Designing an antibody against the CARD domain of CARD9

The target is the CARD domain of human caspase recruitment domain-containing protein 9 (CARD9), an adaptor in innate immune signalling. Its site is a mostly helical surface where nonpolar side chains lie among charged and polar ones.

Target sequence: NDDECWSVLEGFRVTLTSVIDPSRITPYLRQCKVLNPDDEEQVLSDPNLVIRKRKVGVLLDILQRTGHKGYVAFLESLELYYPQLYKKVTGKE

Starting antibody Fv: VH: QVQLVQSGAEVKKPGSSVKVSCKASGGIFSNYAISWVRQAPGQGLEYLGWIILESGTAKYNEKFKGRVTITADKSTSTAYMELSSLRSEDTAVYYCARMPVVEDVVVPNFKYWGQGTMVTVSS VL: DVVMTQSPLSLPVTLGQPASISCRSSQSLLDSYGDTLLYWFQQRPGQSPRRLIYKGSIRSSGVPDRFSGSGSGTDFTLKISRVEAEDVGVYYCMQGIQFPYTFGQGTKLEIK

Co-folded model of the target and the binder:
């Protein structure tokens, strides 16, 4: 269910926020309609490194509000762009 | 969950055309590309081209320019490959494969394949 | 077009022994993000191709860990650490860096 899926990802939050460049994955998330233009602007508006970690944190919080659809889109974006991270968070070998 | 089902085998005469279908089902999201790849008996794999279902934009291997047409019906999630002016060397199994699209860029990951469609061209 | 060259084209292997298949590309498969756009497929007799490895070394879901991909630039290797009877089939490398996407000639793996 939605809460269990996102709860698993929360256990990886530190890793996700330190590895992901949000600009690599937000185009796919927008295309999947789990990220609207206003939220995308909020995520991407601040350019420095400390803010990147914060940007990914904000992105995760936004996607969590979309429930299962956001969870699936996020995992697909990891499979596309961060496949080792995808395997880690899904437990797939 | 994602599944690609292709139309059945065909026997054709030289000079005619064939149209093979590939219906995609499963998955949550609808913006992807269908690629076509063929394999002559006992031979390797040869790439024909792709179509992006949502836009209808297609791209073709120049080797087949003028003979292959790839189309799509996004309302049924079906792509079609038509090959014209058939010759005996076009005898092959024709496969479709599904690939992601991001901002109109096809990502060649070839994760999902159809079962193949045998096309036999004989006099 | 990018030319993909596989060797060997025929690979008889004793069950339980390792196997290695080489693939060379006519140009670098490294993209601007540092990803290697090299793929390995397995085609069992009578079946569609199945993706084993993508981005040079990432195993697809459900692929046993006895399969591994390595290499960089223009030289790539698929290894099977211990060949099993179910591994019989033809193996293809493919490049994804430049349209049209192109495949190696295939390597037929057989049990001796």
């Amino acid at each position: 269910n939605d809460d269990e899926c996102w709860s698993v990802l929360e256990g990886f939050r530190v890793t996700l926020t330190s590895v992901i460049d949000p600009s690599r994955i937000t185009p796919y998330l927008r295309q999947c309609k789990v990220l609207n233009p206003d939220d995308e602007e909020q995520v991407l508006s601040d350019p420095n490194l400390v803010i990147r970690k914060r940007k990914v944190g904000v992105l995760l919080d936004i996607l969590q509000r979309t429930g299962h659809k956001g969870y699936v889109a996020f995992l697909e974006s990891l499979e596309l762009y961060y496949p080792q991270l995808y395997k880690k968070v899904t437990g797939k070998e | 969950q994602v599944q690609l089902v292709q139309s059945g085998a065909e026997v054709k005469k030289p000079g005619s055309s064939v149209k093979v279908s590939c219906k995609a089902s499963g998955g949550i999201f609808s913006n992807y590309a269908i690629s076509w790849v063929r394999q002559a008996p006992g031979q390797g794999l040869e790439y024909l081209g792709w179509i992006i279902l949502e836009s209808g934009t297609a791209k073709y291997n120049e080797k087949f320019k003028g003979r292959v047409t790839i189309t799509a019906d996004k309302s049924t999630s079906t792509a079609y490959m038509e090959l014209s002016s058939l010759r005996s060397e076009d005898t092959a199994v024709y496969y479709c494969a599904r690939m992601p699209v991001v901002e109109d860029v096809v990502v060649p990951n070839f994760k999902y394949w159809g079962q193949g469609t045998m096309v036999t061209v004989s006099s | 077009d990018v030319v993909m060259t596989q060797s060997p084209l025929s690979l008889p292997v004793t069950l339980g022994q390792p196997a290695s298949i080489s693939c060379r590309s006519s140009q670098s498969l490294l993209d601007s993000y540092g990803d290697t756009l090299l793929y390995w497929f397995q085609q069992r007799p009578g079946q569609s191709p199945r993706r084993l490895i993508y981005k040079g070394s990432i195993r697809s879901s459900g692929v046993p860990d006895r399969f591994s991909g390595s290499g960089s630039g223009t030289d790539f290797t698929l290894k099977i650490s211990r060949v099993e009877a179910e591994d019989v089939g033809v193996y293809y490398c493919m490049q994804g860096i430049q349209f049209p996407y192109t495949f190696g000639q295939g390597t037929k793996l057989e049990i001796k």

Binder residues carry H: for the heavy chain or L: for the light chain, and target residues have no prefix. Numbering is sequential along each chain. All structures and binding outcomes here come from a computational model, and none is measured. Each variant is made from, and compared with, the best design so far, called the template.

1. Does H:I28T + H:E54D + H:M99E loosen the binder's hold on the target? Prediction: No, the hold becomes firmer. In CDR-H1, H:I28 rests against V72, whereas the smaller, polar threonine hydrogen-bonds to E76. Nearby, H:F29 trades C32 for L80, H:S30 gains hydrogen bonds to Y28 and Q31, and H:N31 leaves Q31. The other changed positions make no steady contact, so a better-seated loop is a plausible explanation, though no change is isolated. This becomes the template.

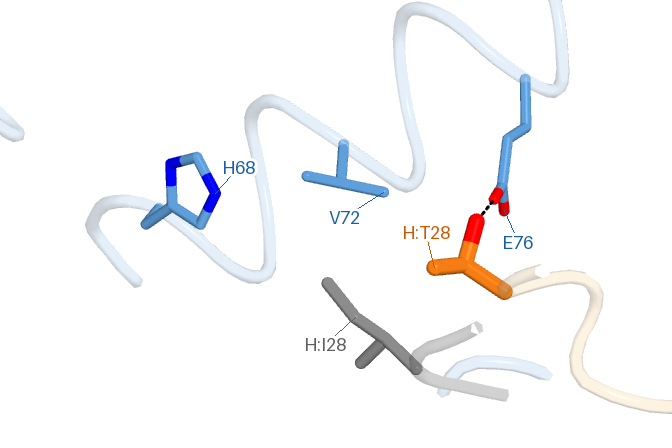
H:I28T is shown with the old side chain gray, the new one orange, and target residues H68, V72 and E76 blue. Only one of the repeated predictions is pictured each time, with dashes for its possible hydrogen bonds; the discussion ignores those that don't recur across predictions.

2. Does H:F29D weaken the interaction? Prediction: Yes, it weakens it. The CDR-H1 phenylalanine lies against Y28, E76 and L80, while aspartate only grazes Q31, C32 and K33. H:S30 also loses its hydrogen bonds. A small acid probably cannot cover this partly nonpolar, partly acidic patch. The template stays.

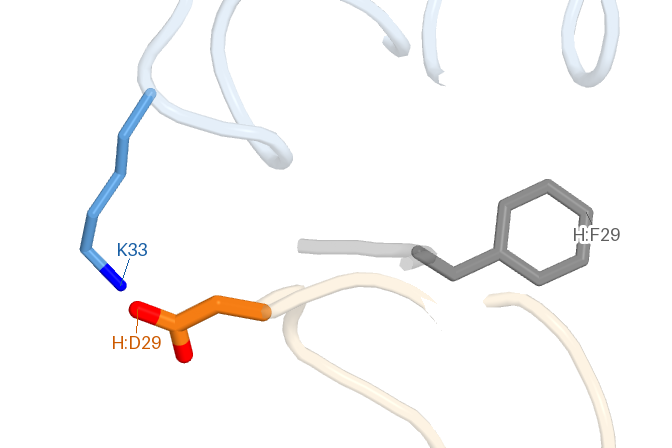
H:F29D appears near target K33, with the old binder laid onto the new pose.

3. Is H:F29L + H:P100F + H:V102R + L:I58Q likely to improve, impair or maintain binding? Prediction: It likely impairs binding severely. Besides H:F29, this alters CDR-H3, where H:P100 meets L80 and H:V102 meets P27 and Y28, and CDR-L2, where L:I58 meets P83 and Q84. Reshaping so much nonpolar contact may spoil the fit, but the variant has no reliable pose to confirm it.

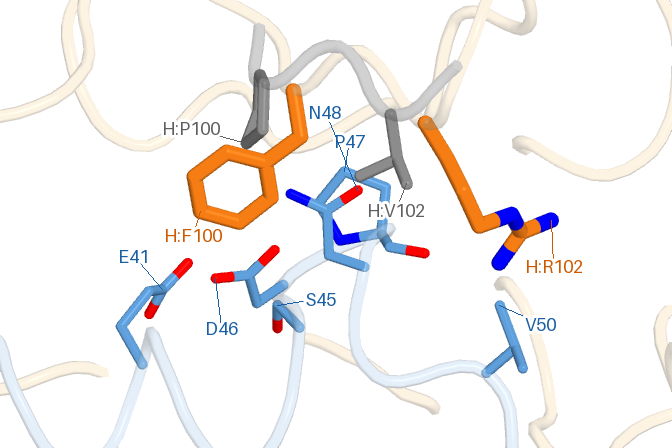
H:V102R + H:P100F appears near target E41, D46 and P47, with the old binder superimposed.

4. Is H:F29H bad news for binding? Prediction: Yes, very bad news. Histidine hydrogen-bonds to Y28 and E76 and touches C32, but gives up L80. H:T28 and H:S30 lose their hydrogen bonds, while L:R51 and L:Y54 pick up E79. The polar ring's new bonds seem a poor exchange for the way phenylalanine seats the loop.

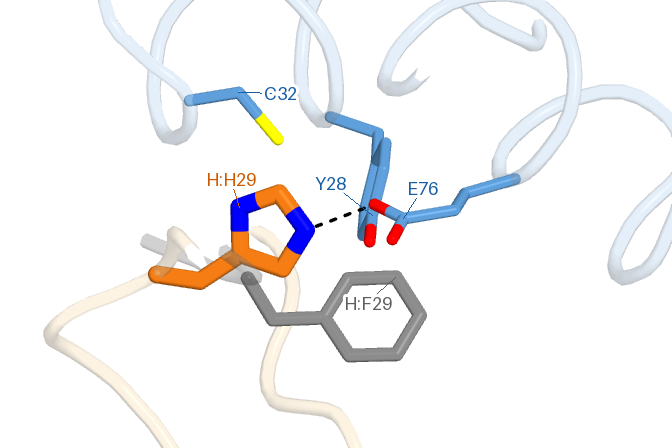
H:F29H appears with target Y28, C32 and E76, with the old binder superimposed.

5. Is binding better after H:V105A + L:Y33D + L:I97L? Prediction: No, it is much worse. In the template, L:Y33 of CDR-L1 leans on R24, while H:V105 in CDR-H3 and L:I97 in CDR-L3 have no lasting target contact. The variant cannot be placed with confidence, so contacts do not explain the loss.

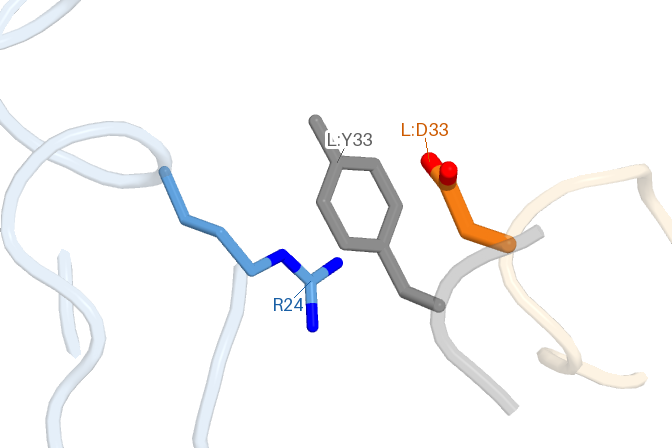
L:Y33D is shown beside target R24.

6. With H:I52V + L:Y33D + L:Y54I + L:I97L, does binding drop? Prediction: No, it climbs. L:D33 keeps the contact with R24 and offers a complementary charge. In the framework, L:I54 touches P83 as tyrosine does. L:K55 shifts its hydrogen bond from the backbone of L80 to that of Y81, and L:G62 gains a backbone bond with E93. Neither H:V52 nor L:L97 steadily touches the target. Credit cannot be assigned, but the changes shared with variant 5 are tolerated in this company. This becomes the template.

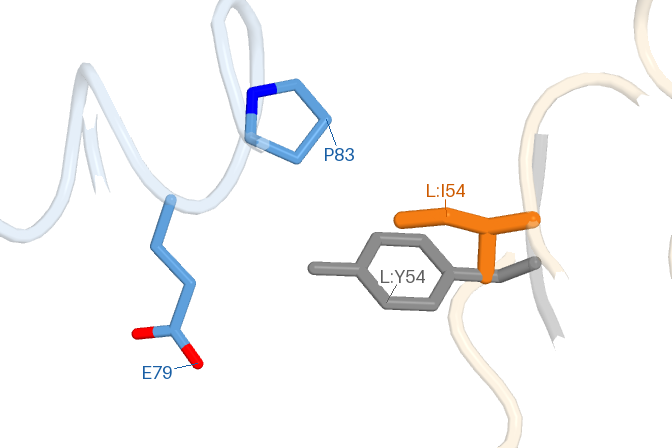
L:Y54I is shown with target E79 and P83.

7. Does H:T28I + H:F29L + H:E99M + L:D33Y reduce the binder's hold? Prediction: Yes, greatly. H:I28 spreads over C32, K69, V72, A73 and E76 but loses threonine's hydrogen bond. H:L29 keeps only Y28 of the ring's partners. L:Y33 still meets R24, and H:M99 makes no steady contact. A shifted CDR-H1 may be responsible, since H:S30 also loses its former bonds.

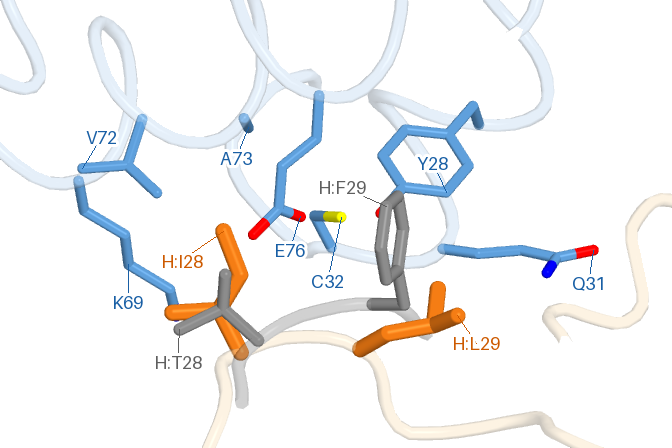
H:T28I + H:F29L appears with target Y28, C32, V72 and E76, with the old binder superimposed.

8. Does H:F29D + H:P100R + H:N109V + H:F110L weaken the interaction? Prediction: Yes, sharply. H:F29 and H:P100 both touch L80 in the template, while H:N109 and H:F110 in CDR-H3 lack steady partners. Charges probably suit that leucine poorly, although no trustworthy pose emerges.

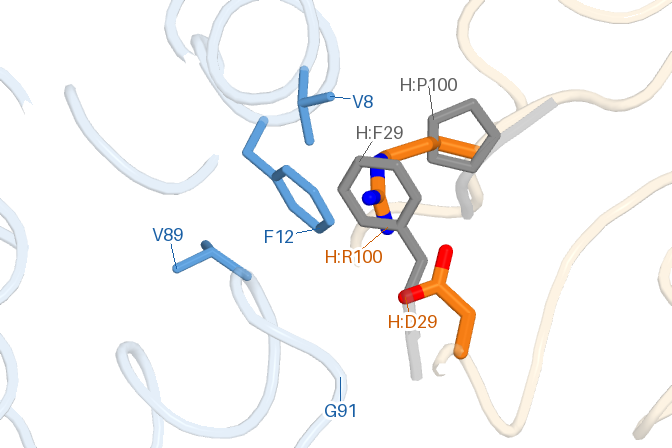
H:F29D + H:P100R appears near target V8, F12, V89 and G91, with the old binder superimposed.

9. Should H:T28I + H:V52I + H:D54E + H:P100L improve, impair or maintain binding? Prediction: It likely impairs binding badly. The changes remove the hydroxyl that bonds to E76, replace the rigid proline against L80, and restore the original CDR-H2 residues, which lack steady contacts. The new pose is too uncertain to reveal which matters.

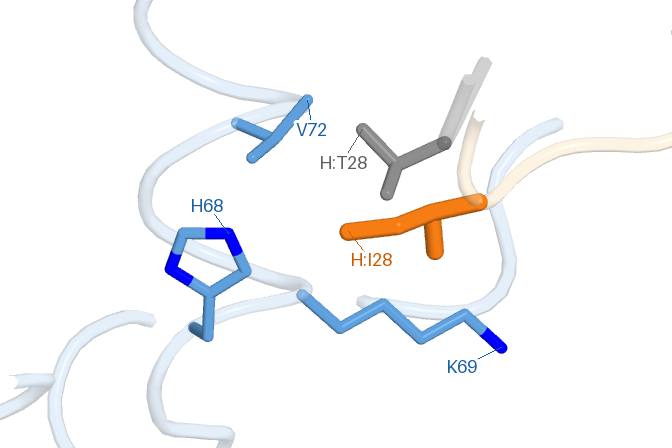
H:T28I appears near target H68, K69 and V72, with the old binder superimposed.

10. Is H:S30F bad news for binding? Prediction: Yes, very much so. This CDR-H1 serine touches C32 and hydrogen-bonds to Q31 and, through its backbone, to Y28. Phenylalanine lies against C32 and K69 without those bonds, and H:F29 loses L80. A second large ring beside H:F29 may crowd the loop out of position.

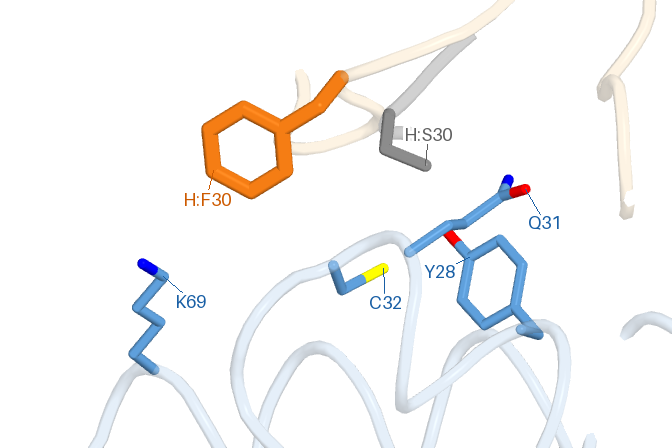
H:S30F is shown with target Y28, Q31, C32 and K69.

11. Is binding better after H:F29D + H:S30F + H:V106P + L:I54Y? Prediction: No, it is about the same. H:D29 leaves the ring's patch for a salt bridge with K69, while H:F30 exchanges serine's bonds for contact with C32, K69, V72, A73 and E76. L:Y54 keeps P83 and bonds to the backbone of E79, and H:P106 has no steady partner. The new ring may stand in for the missing one, which would explain why separately harmful changes are tolerated here. The template stays.

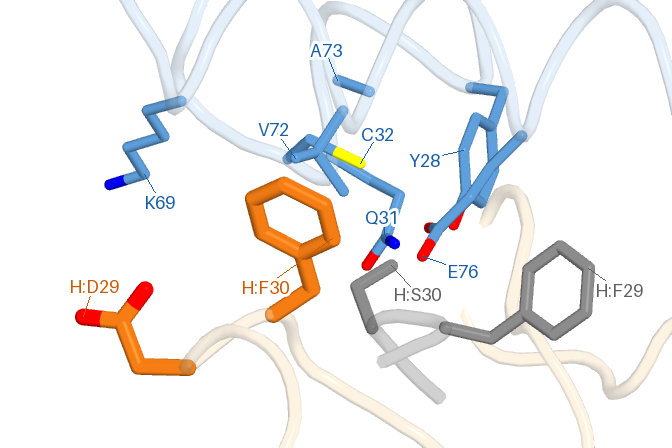
H:S30F + H:F29D is shown with target C32, K69, V72, A73 and E76.

12. With L:S60Y, does binding drop? Prediction: Yes, steeply. The CDR-L2 serine only brushes E93, and tyrosine finds no steady partner. The distant H:S30 loses its backbone bond to Y28, hinting at a shifted pose, but the local contacts do not explain so large a loss.

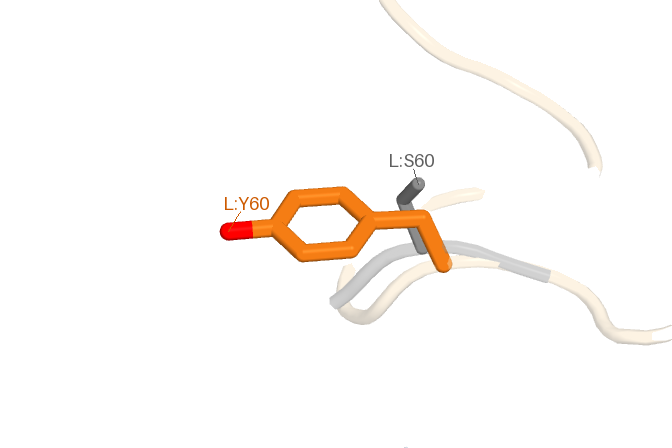
L:S60Y is shown with no target residue close enough to draw.

13. Does H:F29D alone reduce the hold of the present template? Prediction: Yes, greatly. Aspartate forms a salt bridge with K33 but abandons Y28, E76 and L80, and H:S30 again loses its hydrogen bonds. Unlike variant 11, this one has no neighbouring ring to compensate, and a salt bridge is apparently not enough.

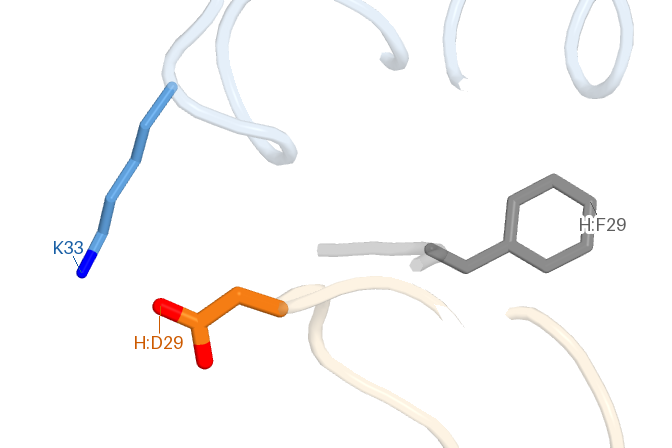
H:F29D appears beside target K33, with the old binder superimposed.

14. Does H:F29D + H:S30I + L:I58F weaken the interaction? Prediction: Yes, severely. It removes both the H:F29 ring and the H:S30 hydroxyl, and enlarges the residue facing P83 and Q84. Isoleucine may be unable to do what H:F30 does in variant 11, but no dependable pose is found, and L:I58F could also be responsible.

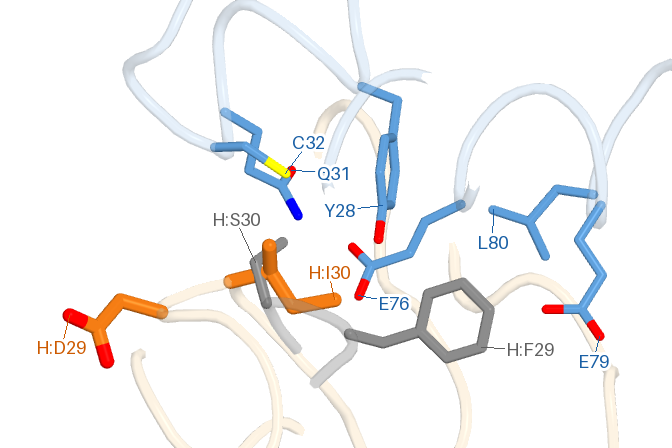
H:S30I + H:F29D is shown with target Y28, Q31, E76 and L80.

15. Is L:G96A likely to improve, impair or maintain binding? Prediction: It likely improves binding slightly. Neither residue at this CDR-L3 position steadily touches the target. L:I54 loses P83 and L:K55 loses its bond to Y81, so these contacts do not explain the gain. Alanine, being less flexible than glycine, may steady the loop. This becomes the template.

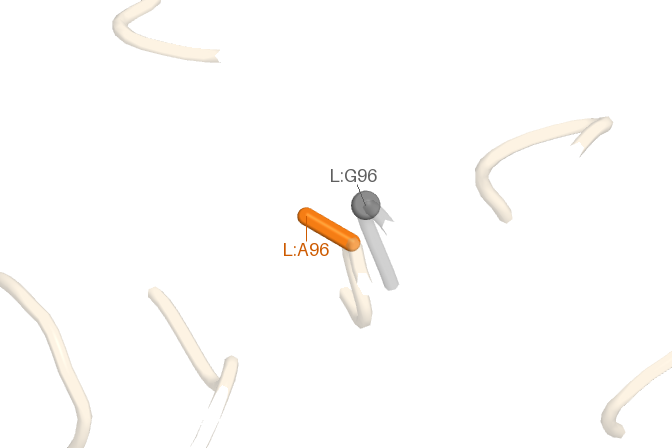
L:G96A is shown with no target residue close enough to draw.

16. Is H:T28I + H:V52I + H:P100L + L:D33Y bad news for binding? Prediction: Yes, very bad news. H:I28 touches E76 without threonine's hydrogen bond, and L:Y33 touches R24 without the salt bridge that aspartate makes in this template. H:L100 keeps L80 and H:I52 has no steady contact, but H:F29 loses L80 and H:S30 loses its bonds. The missing polar pairings plausibly contribute.

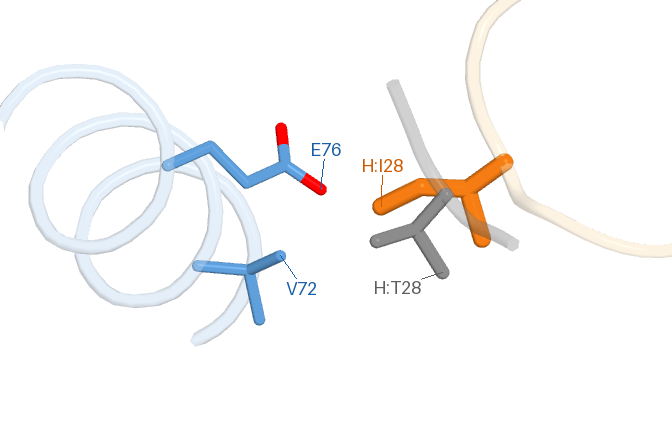
H:T28I is shown with target V72 and E76.

17. Is binding better after H:E103V + L:R59D + L:S60Y? Prediction: No, it is worse. In CDR-H3, H:V103 keeps P27 and the backbone bond to Q31 but loses the salt bridge with R30. In CDR-L2, L:D59 replaces a like-charge encounter with K87 by salt bridges to K87 and K92. L:Y60 grazes E79 instead of E93. The lost bridge or L:S60Y, harmful alone, may outweigh the better charge match.

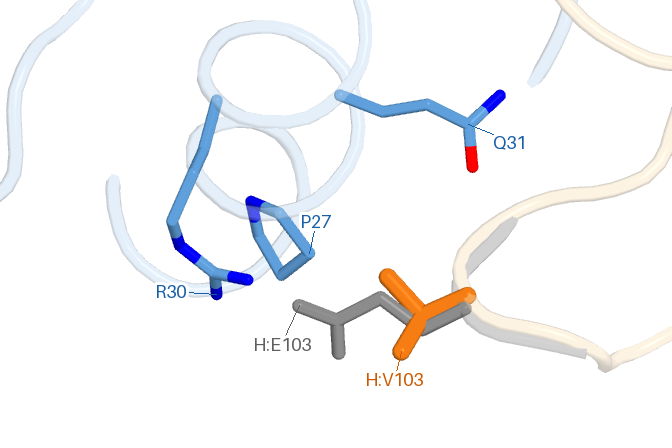
H:E103V is shown with target P27, R30 and Q31.

The best design is variant 15, which carries H:I28T + H:I52V + H:E54D + H:M99E + L:Y33D + L:Y54I + L:G96A + L:I97L. It is predicted to bind far better than the starting design, with moderate confidence in its interface.

Final sequence: VH: QVQLVQSGAEVKKPGSSVKVSCKASGGTFSNYAISWVRQAPGQGLEYLGWIVLDSGTAKYNEKFKGRVTITADKSTSTAYMELSSLRSEDTAVYYCAREPVVEDVVVPNFKYWGQGTMVTVSS VL: DVVMTQSPLSLPVTLGQPASISCRSSQSLLDSDGDTLLYWFQQRPGQSPRRLIIKGSIRSSGVPDRFSGSGSGTDFTLKISRVEAEDVGVYYCMQALQFPYTFGQGTKLEIK

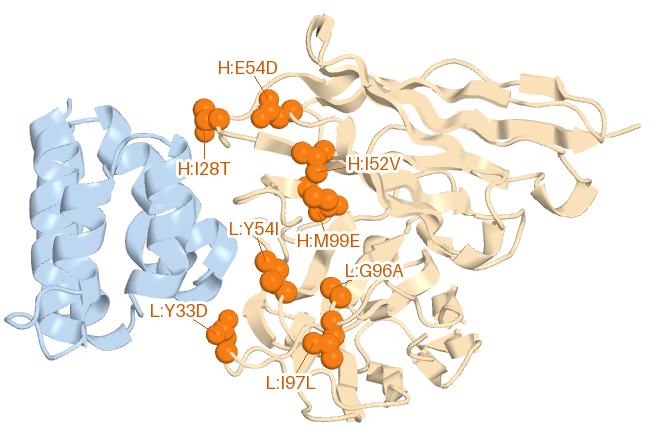
The whole final complex shows the target in pale blue, the binder in pale orange, and side chains that differ from the start as orange spheres.

What does this target want from a binder? The predictions favor a phenylalanine, H:F29, against Y28, E76, E79 and L80, flanked by small hydrogen-bonding residues: H:T28 for E76 and H:S30 for Y28 and Q31. The favored designs also keep compact nonpolar residues, with H:P100 on L80, H:V102 on P27 and Y28, and L:I58 on P83, although these are only varied in combinations. Around them, opposite charges pair up: L:D33 and L:D35 with R24, H:E103 with R30, and H:K111 with E79.

The predictions argue against replacing H:F29 alone with a polar or charged residue, adding a second ring beside it, or putting tyrosine in place of L:S60. An extra hydrogen bond or salt bridge is not expected to help if it unseats CDR-H1.